The surface this antibody covers is mostly helical, a mix of exposed hydrophobic side chains and scattered charges bordered by the target's N-terminal tail. The target is a bacterial bAvd-like domain-containing protein, and the binder is an Fv. All structures and outcomes here are computed predictions, with no experiment behind them.

Target sequence: MSSGSIPTVYVQWETFLHWLLDRTEGFPKRLRFTLTSRIDNRALDVFERLVEARYSRDKINLLSAINRDLEILRLLLRIAHDRRALDHRAFDHATVQIDTTGRMIGGWLRQQRQRSNTR

Starting design: VH: EVQLVESGGGLVQPGGSLRLSCAASGFTFNYKYMHWVRQAPGKGLEWVASISPSFGFTYYADSVKGRFTISADTSKNTAYLQMNSLRAEDTAVYYCARQGDFESPLPFGYWGQGTLVTVSS VL: DIQMTQSPSSLSASVGDRVTITCRASQSIDDFLAWYQQKPGKAPKLLIYSASSLQSGVPSRFSGSRSGTDFTLTISSLQPEDFATYYCQQGWVDPLTFGQGTKVEIK

Numbering runs sequentially along each chain. Binder residues carry a VH or VL label, and unlabeled residues belong to the target. Each trial mutates the incumbent, the best design so far.

The modeled complex suggests that VH S52R greatly loosens binding relative to the starting design. VH Ser52, in CDR-H2, hydrogen bonds to Glu14, while the arginine variant finds no reliable binding position. Despite its complementary charge, arginine is probably too large here.

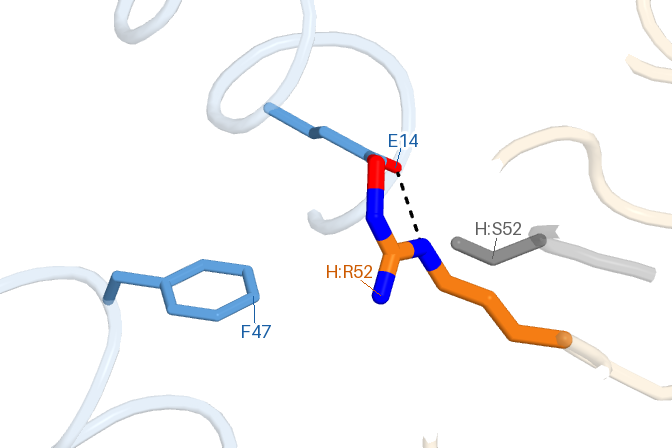
VH S52R near Glu14 and Phe47, with the old side chain gray, the new one orange and target residues blue. Each close-up shows one of several predicted models, with close polar atoms joined by dashes; only those that persist from model to model count as bonds in the text.

Incorporating VH Y33S is predicted to leave affinity about the same, so the incumbent stays. This CDR-H1 serine keeps the tyrosine's Val11 contact and Glu14 hydrogen bond but loses its packing on Tyr10 and Glu14. New Glu14 contacts from VH Pro53 and VH Ser54 may compensate.

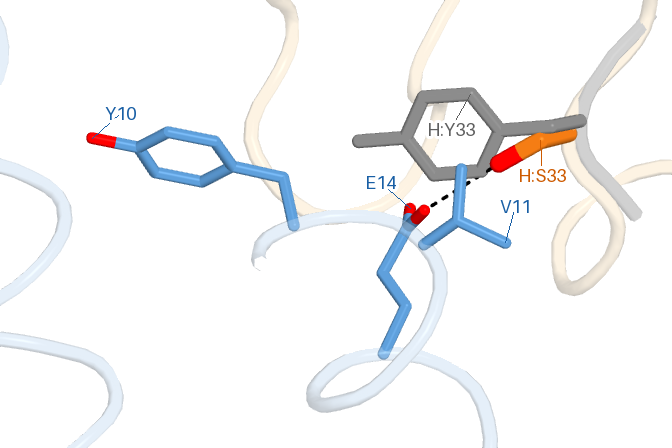
VH Y33S beside Tyr10, Val11 and Glu14.

With VH F57P/Y59F and VL L96D, predicted binding weakens sharply. Proline gives up packing on Val51 and Arg54, and the new phenylalanine lacks the hydroxyl to hydrogen bond with Arg54. The aspartate bonds to Ser5 and Thr8, but the antibody shifts and VL Trp92 loses its backbone bond to Thr8.

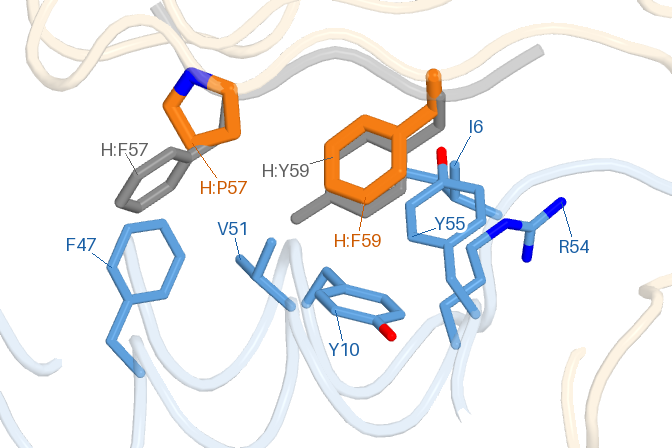
VH F57P/Y59F near Tyr10, Val51 and Arg54, with the old binder laid onto the new pose.

Modeling suggests that VH Y31F/F55A makes little difference to binding, and neither mutation is kept. Either ring at VH 31 rests on His18, so the hydroxyl looks dispensable. Alanine barely reaches Glu14 and Phe47, a loss perhaps offset by VH Phe57 settling against Tyr10.

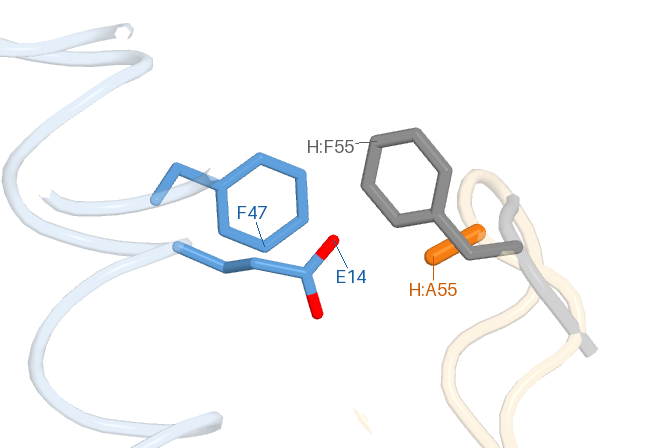
VH F55A beside Glu14 and Phe47.

Incorporating VH S52Y/Y59W/P105H is expected to reduce affinity severely. The original residues contact Glu14, Pro7, Arg54 and Thr15, but the variant cannot be placed with confidence. Every replacement is bulkier, which suggests crowding without identifying a culprit.

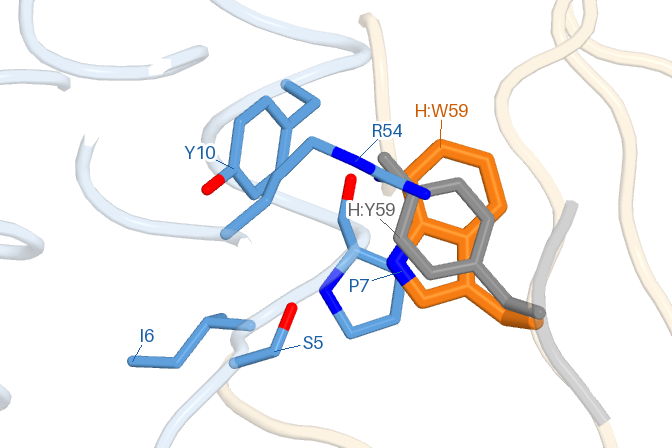
VH Y59W near Pro7, Tyr10 and Arg54, with the variant laid onto the earlier design's pose.

With VL G91N, modeled binding improves, giving a new incumbent. The CDR-L3 glycine makes a backbone hydrogen bond to Thr8, whereas asparagine only grazes that residue. Elsewhere, VH Tyr59 gains packing on Ile6. These small changes do not clearly explain the gain.

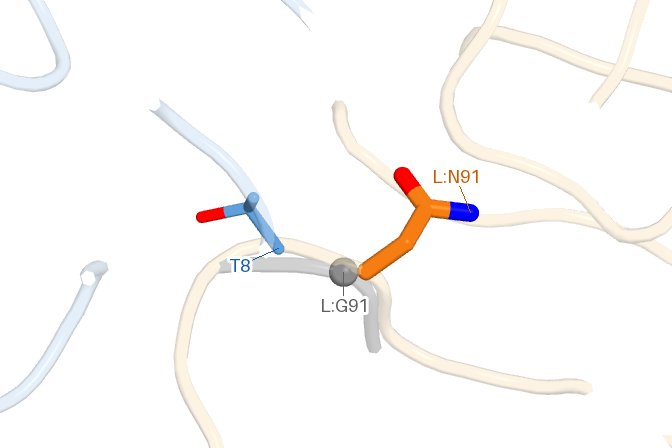
VL G91N beside Thr8.

The modeled complex suggests that VH F57E/F102T with VL D30K loosens binding. Glutamate trades packing on Phe47, Val51 and Arg54 for an Arg54 salt bridge and a Tyr55 hydrogen bond. Threonine leaves Trp19 and His93 for Thr15, while lysine forfeits the Arg103 salt bridge and sits near positive Arg110. The new polar contacts apparently cannot repay those losses.

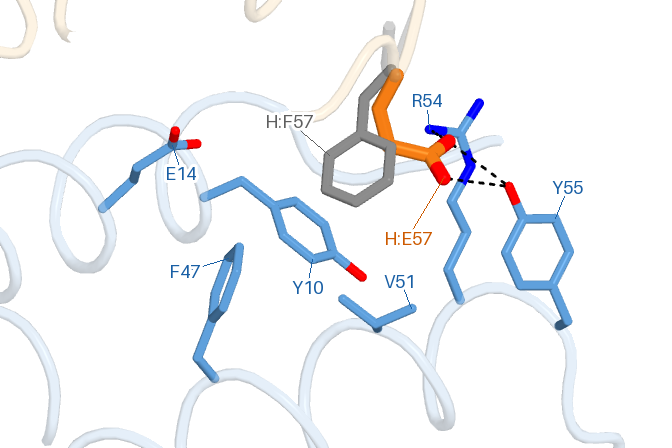
VH F57E among Phe47, Val51, Arg54 and Tyr55.

Incorporating VH T58S/L106A is predicted to reduce affinity drastically, and no dependable complex emerges. VH Thr58 has no consistent target contact in the incumbent, whereas VH Leu106 in CDR-H3 nestles among Thr8, Val11, Gln12 and Met104. Emptying that space is the likelier cause, though the mutations are not tested separately.

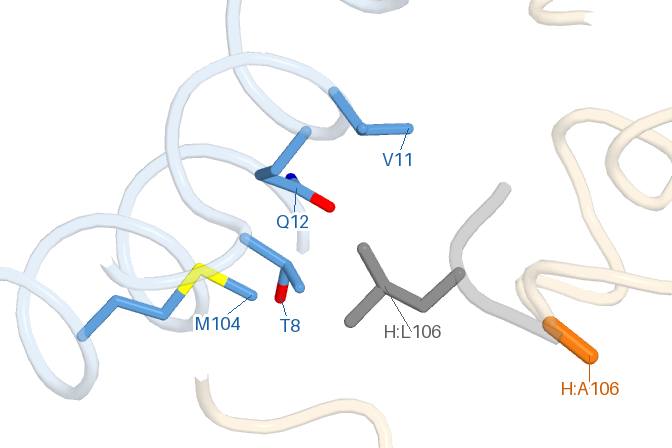
VH L106A among Thr8, Val11, Gln12 and Met104.

With VH D101T, computed binding weakens greatly. Neither side chain steadily touches the target. Neighboring VH Phe102 loses His93, while VL gains contacts to Arg103 and Thr8, which hardly explains so large a drop. The aspartate may help hold CDR-H3 in shape.

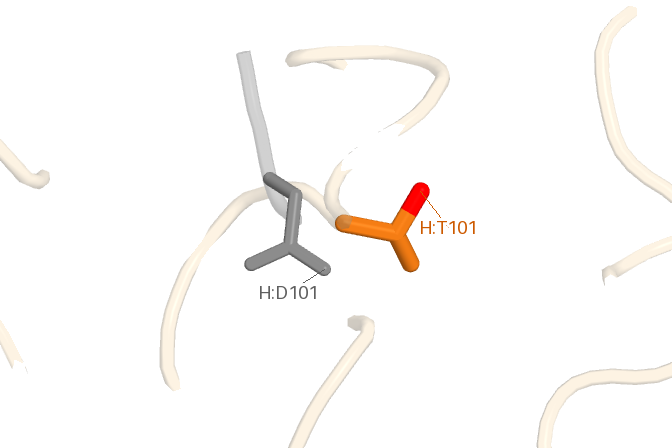
VH D101T, with no target residue close enough to be drawn.

Modeling suggests that VH F55A with VL N91D/V93D loosens binding. Alanine again sheds packing on Glu14 and Phe47, VL 93 leaves Gly4, and both aspartates merely skim the surface around Thr8. Since VH F55A is tolerated in an earlier pairing, acids without positive partners may be part of the cost.

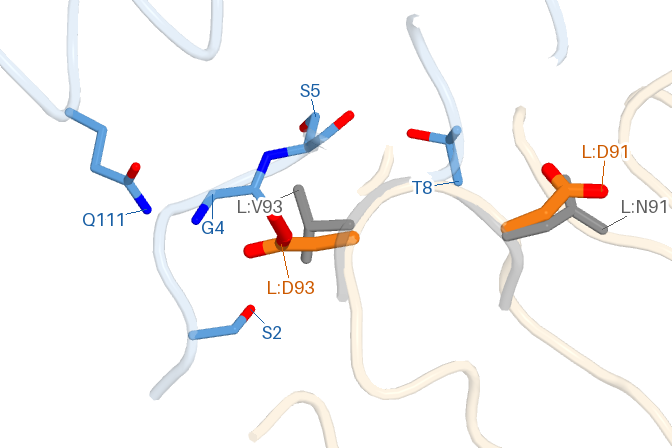
VL N91D/V93D near Gly4, Ser5, Thr8 and Gln111.

Incorporating VH F55L with VL D94P is not expected to alter affinity much, and the incumbent remains. Leucine keeps Phe47 and exchanges Glu14 for Tyr10, while proline packs against Pro7 where aspartate only brushes the tail. This packing may balance the Glu14 hydrogen bonds lost by VH Tyr33 and VH Ser52, as may a new one from VH Ser54.

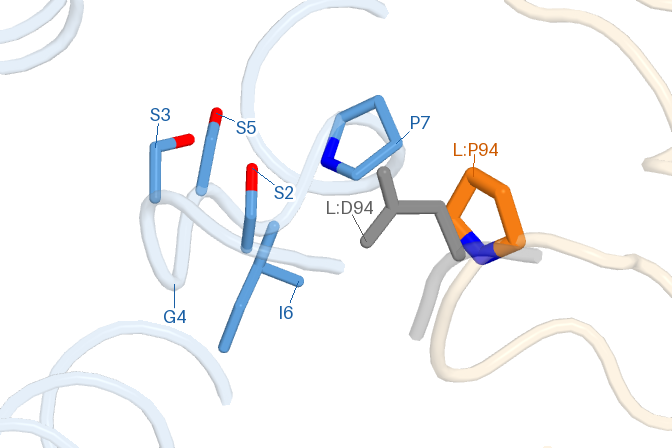
VL D94P along the target's Ser2 to Pro7.

With VH F102V and VL V93N, predicted binding improves, and both mutations carry forward. The CDR-H3 valine retains His93 and touches Thr15 in place of Trp19. Asparagine swaps Gly4 packing for glancing contacts with Ser5, Thr8 and Gln111, and VL Phe32 gains Arg103. A compact hydrophobic side chain may fit better at VH 102, but either mutation could be responsible.

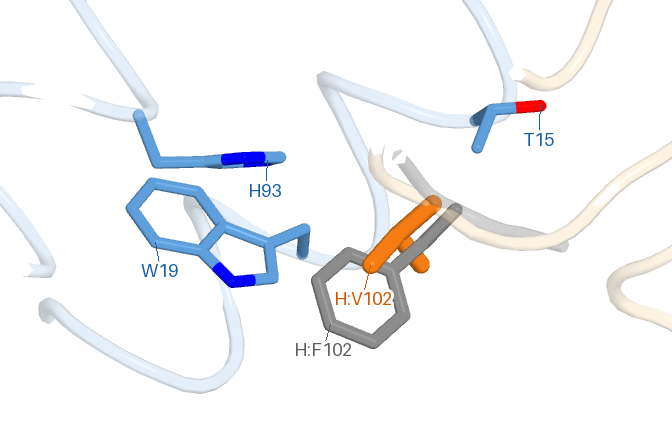
VH F102V beside Thr15, Trp19 and His93.

The modeled complex suggests that VH Y31R/Y33V/P53Q tightens binding, and this becomes the incumbent. Arginine still lies against His18 and adds a salt bridge to Asp22, using both its long stem and its charged tip. Valine holds Val11 and Glu14 without the tyrosine's hydrogen bond or Tyr10 contact, and glutamine just reaches Glu14. Nearby, VH Ser54 bonds to His18 and VH Phe55 picks up Tyr10. The salt bridge is an appealing explanation, but the credit belongs to the set.

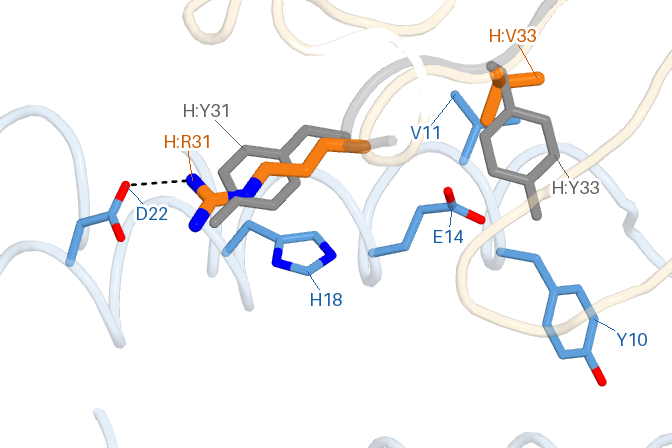
VH Y31R/Y33V near Val11, Glu14, His18 and Asp22.

Incorporating VH F55Y/L106Y is predicted to reduce affinity steeply. Tyrosine at VH 55 keeps Phe47 and Val51 but loses Tyr10, Glu14 and Leu50, perhaps because its hydroxyl fits poorly in this largely hydrophobic patch. At VH 106, tyrosine retains none of leucine's contacts, suggesting that the ring is too big. VH Glu103 also loses its backbone bond to Gln97.

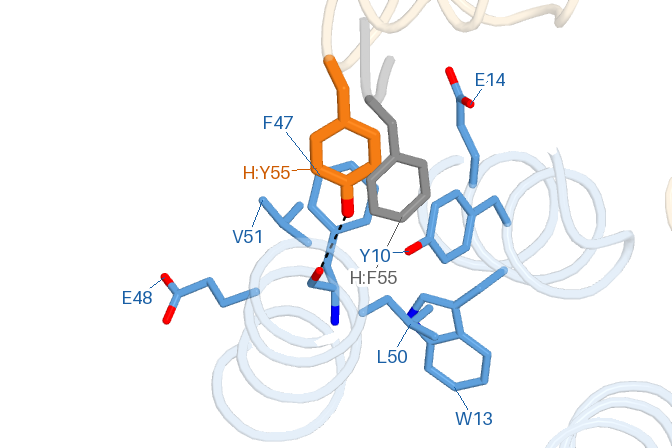
VH F55Y among Tyr10, Phe47, Leu50 and Val51.

With VH R31S/F55A, modeled binding becomes far weaker. Serine touches His18 but loses the Asp22 salt bridge, and alanine keeps only Tyr10 from the ring's broad footprint. VH Phe55 now packs more extensively than at the start, so removing it may cost more, though its share cannot be separated from the arginine's.

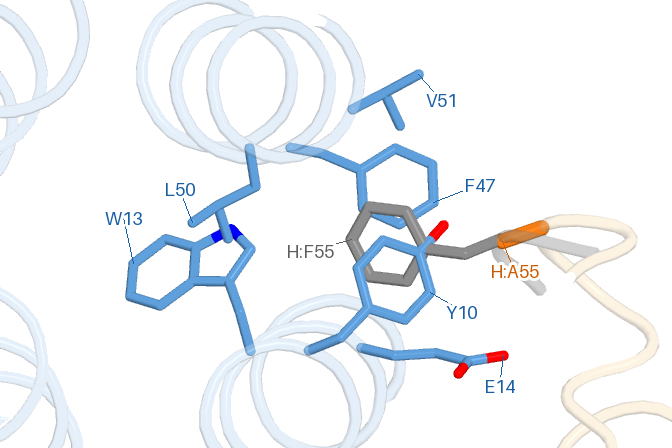
VH F55A near Tyr10, Glu14, Phe47, Leu50 and Val51.

Modeling suggests that VH R31N/S54G/P105S greatly loosens binding. Asparagine likewise keeps His18 without bridging to Asp22. Glycine exchanges the His18 hydrogen bond for a backbone bond to Glu14, and the new serine preserves proline's Thr15 contact. Both the missing charge and more flexible loops could contribute.

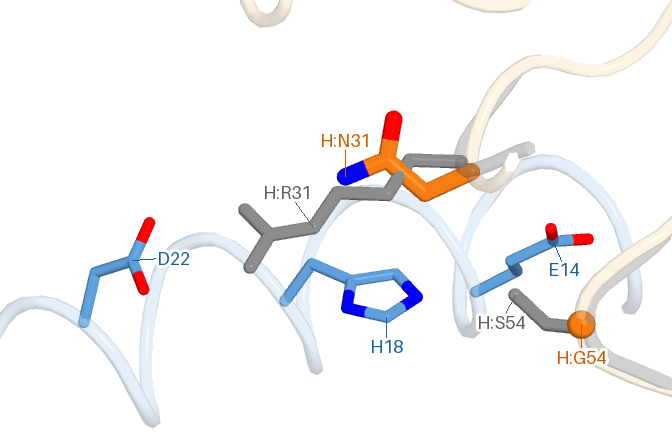
VH R31N/S54G beside Glu14, His18 and Asp22.

Incorporating VL D30K/L96V is expected to leave affinity roughly unchanged, so the incumbent stands. The CDR-L1 lysine again loses Arg103 and approaches Arg110. Valine, like leucine, only grazes Thr8, and VL Asp94 gains Ile6. The lost salt bridge seems expendable, perhaps because VL Asp31 also pairs with Arg103.

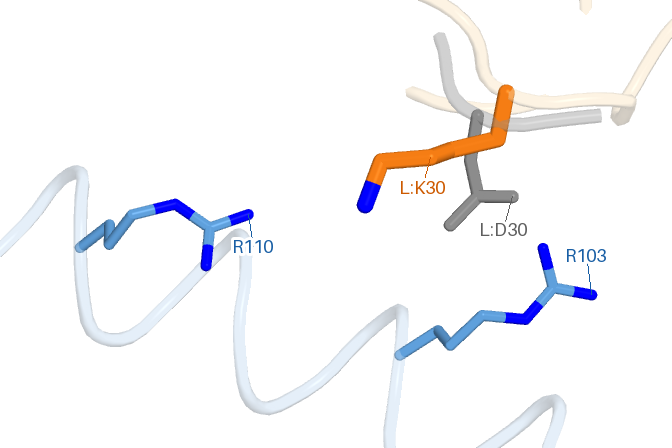
VL D30K near Arg103 and Arg110.

The best design overall carries VH Y31R/Y33V/P53Q/F102V and VL G91N/V93N. It is predicted to bind far better than the starting design, with a confidently modeled interface.

Final design: VH: EVQLVESGGGLVQPGGSLRLSCAASGFTFNRKVMHWVRQAPGKGLEWVASISQSFGFTYYADSVKGRFTISADTSKNTAYLQMNSLRAEDTAVYYCARQGDVESPLPFGYWGQGTLVTVSS VL: DIQMTQSPSSLSASVGDRVTITCRASQSIDDFLAWYQQKPGKAPKLLIYSASSLQSGVPSRFSGSRSGTDFTLTISSLQPEDFATYYCQQNWNDPLTFGQGTKVEIK

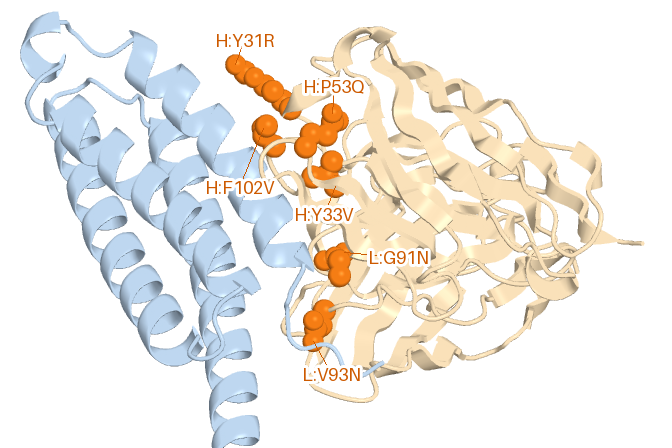
The whole final complex, with the target pale blue, the binder pale orange and side chains that differ from the start as orange spheres.

Against this target, the predictions favor closely fitted hydrophobic side chains: leucine at VH 106 between Val11 and Met104, and CDR-H2 aromatics at VH 55, 57 and 59 across the surface formed by Tyr10, Phe47 and Arg54. VH 55 tolerates smaller residues in some settings. On the other side, VL Phe32 and VL Trp92 cover Arg103 and Met104, though no trial varies them.

Around that core, they favor a small hydrogen-bonding residue at VH 52 for Glu14, aspartate at VH 101 and asparagine at VL 91. Arginine at VH 31 reaching Asp22 and valines at VH 33 and 102 are favored as parts of combinations. The changes to avoid are bulk at VH 52 and threonine at VH 101 and, judging from grouped mutations, resizing VH Leu106, removing the ring at VH 57, shortening VH Arg31 or placing extra acids near Thr8.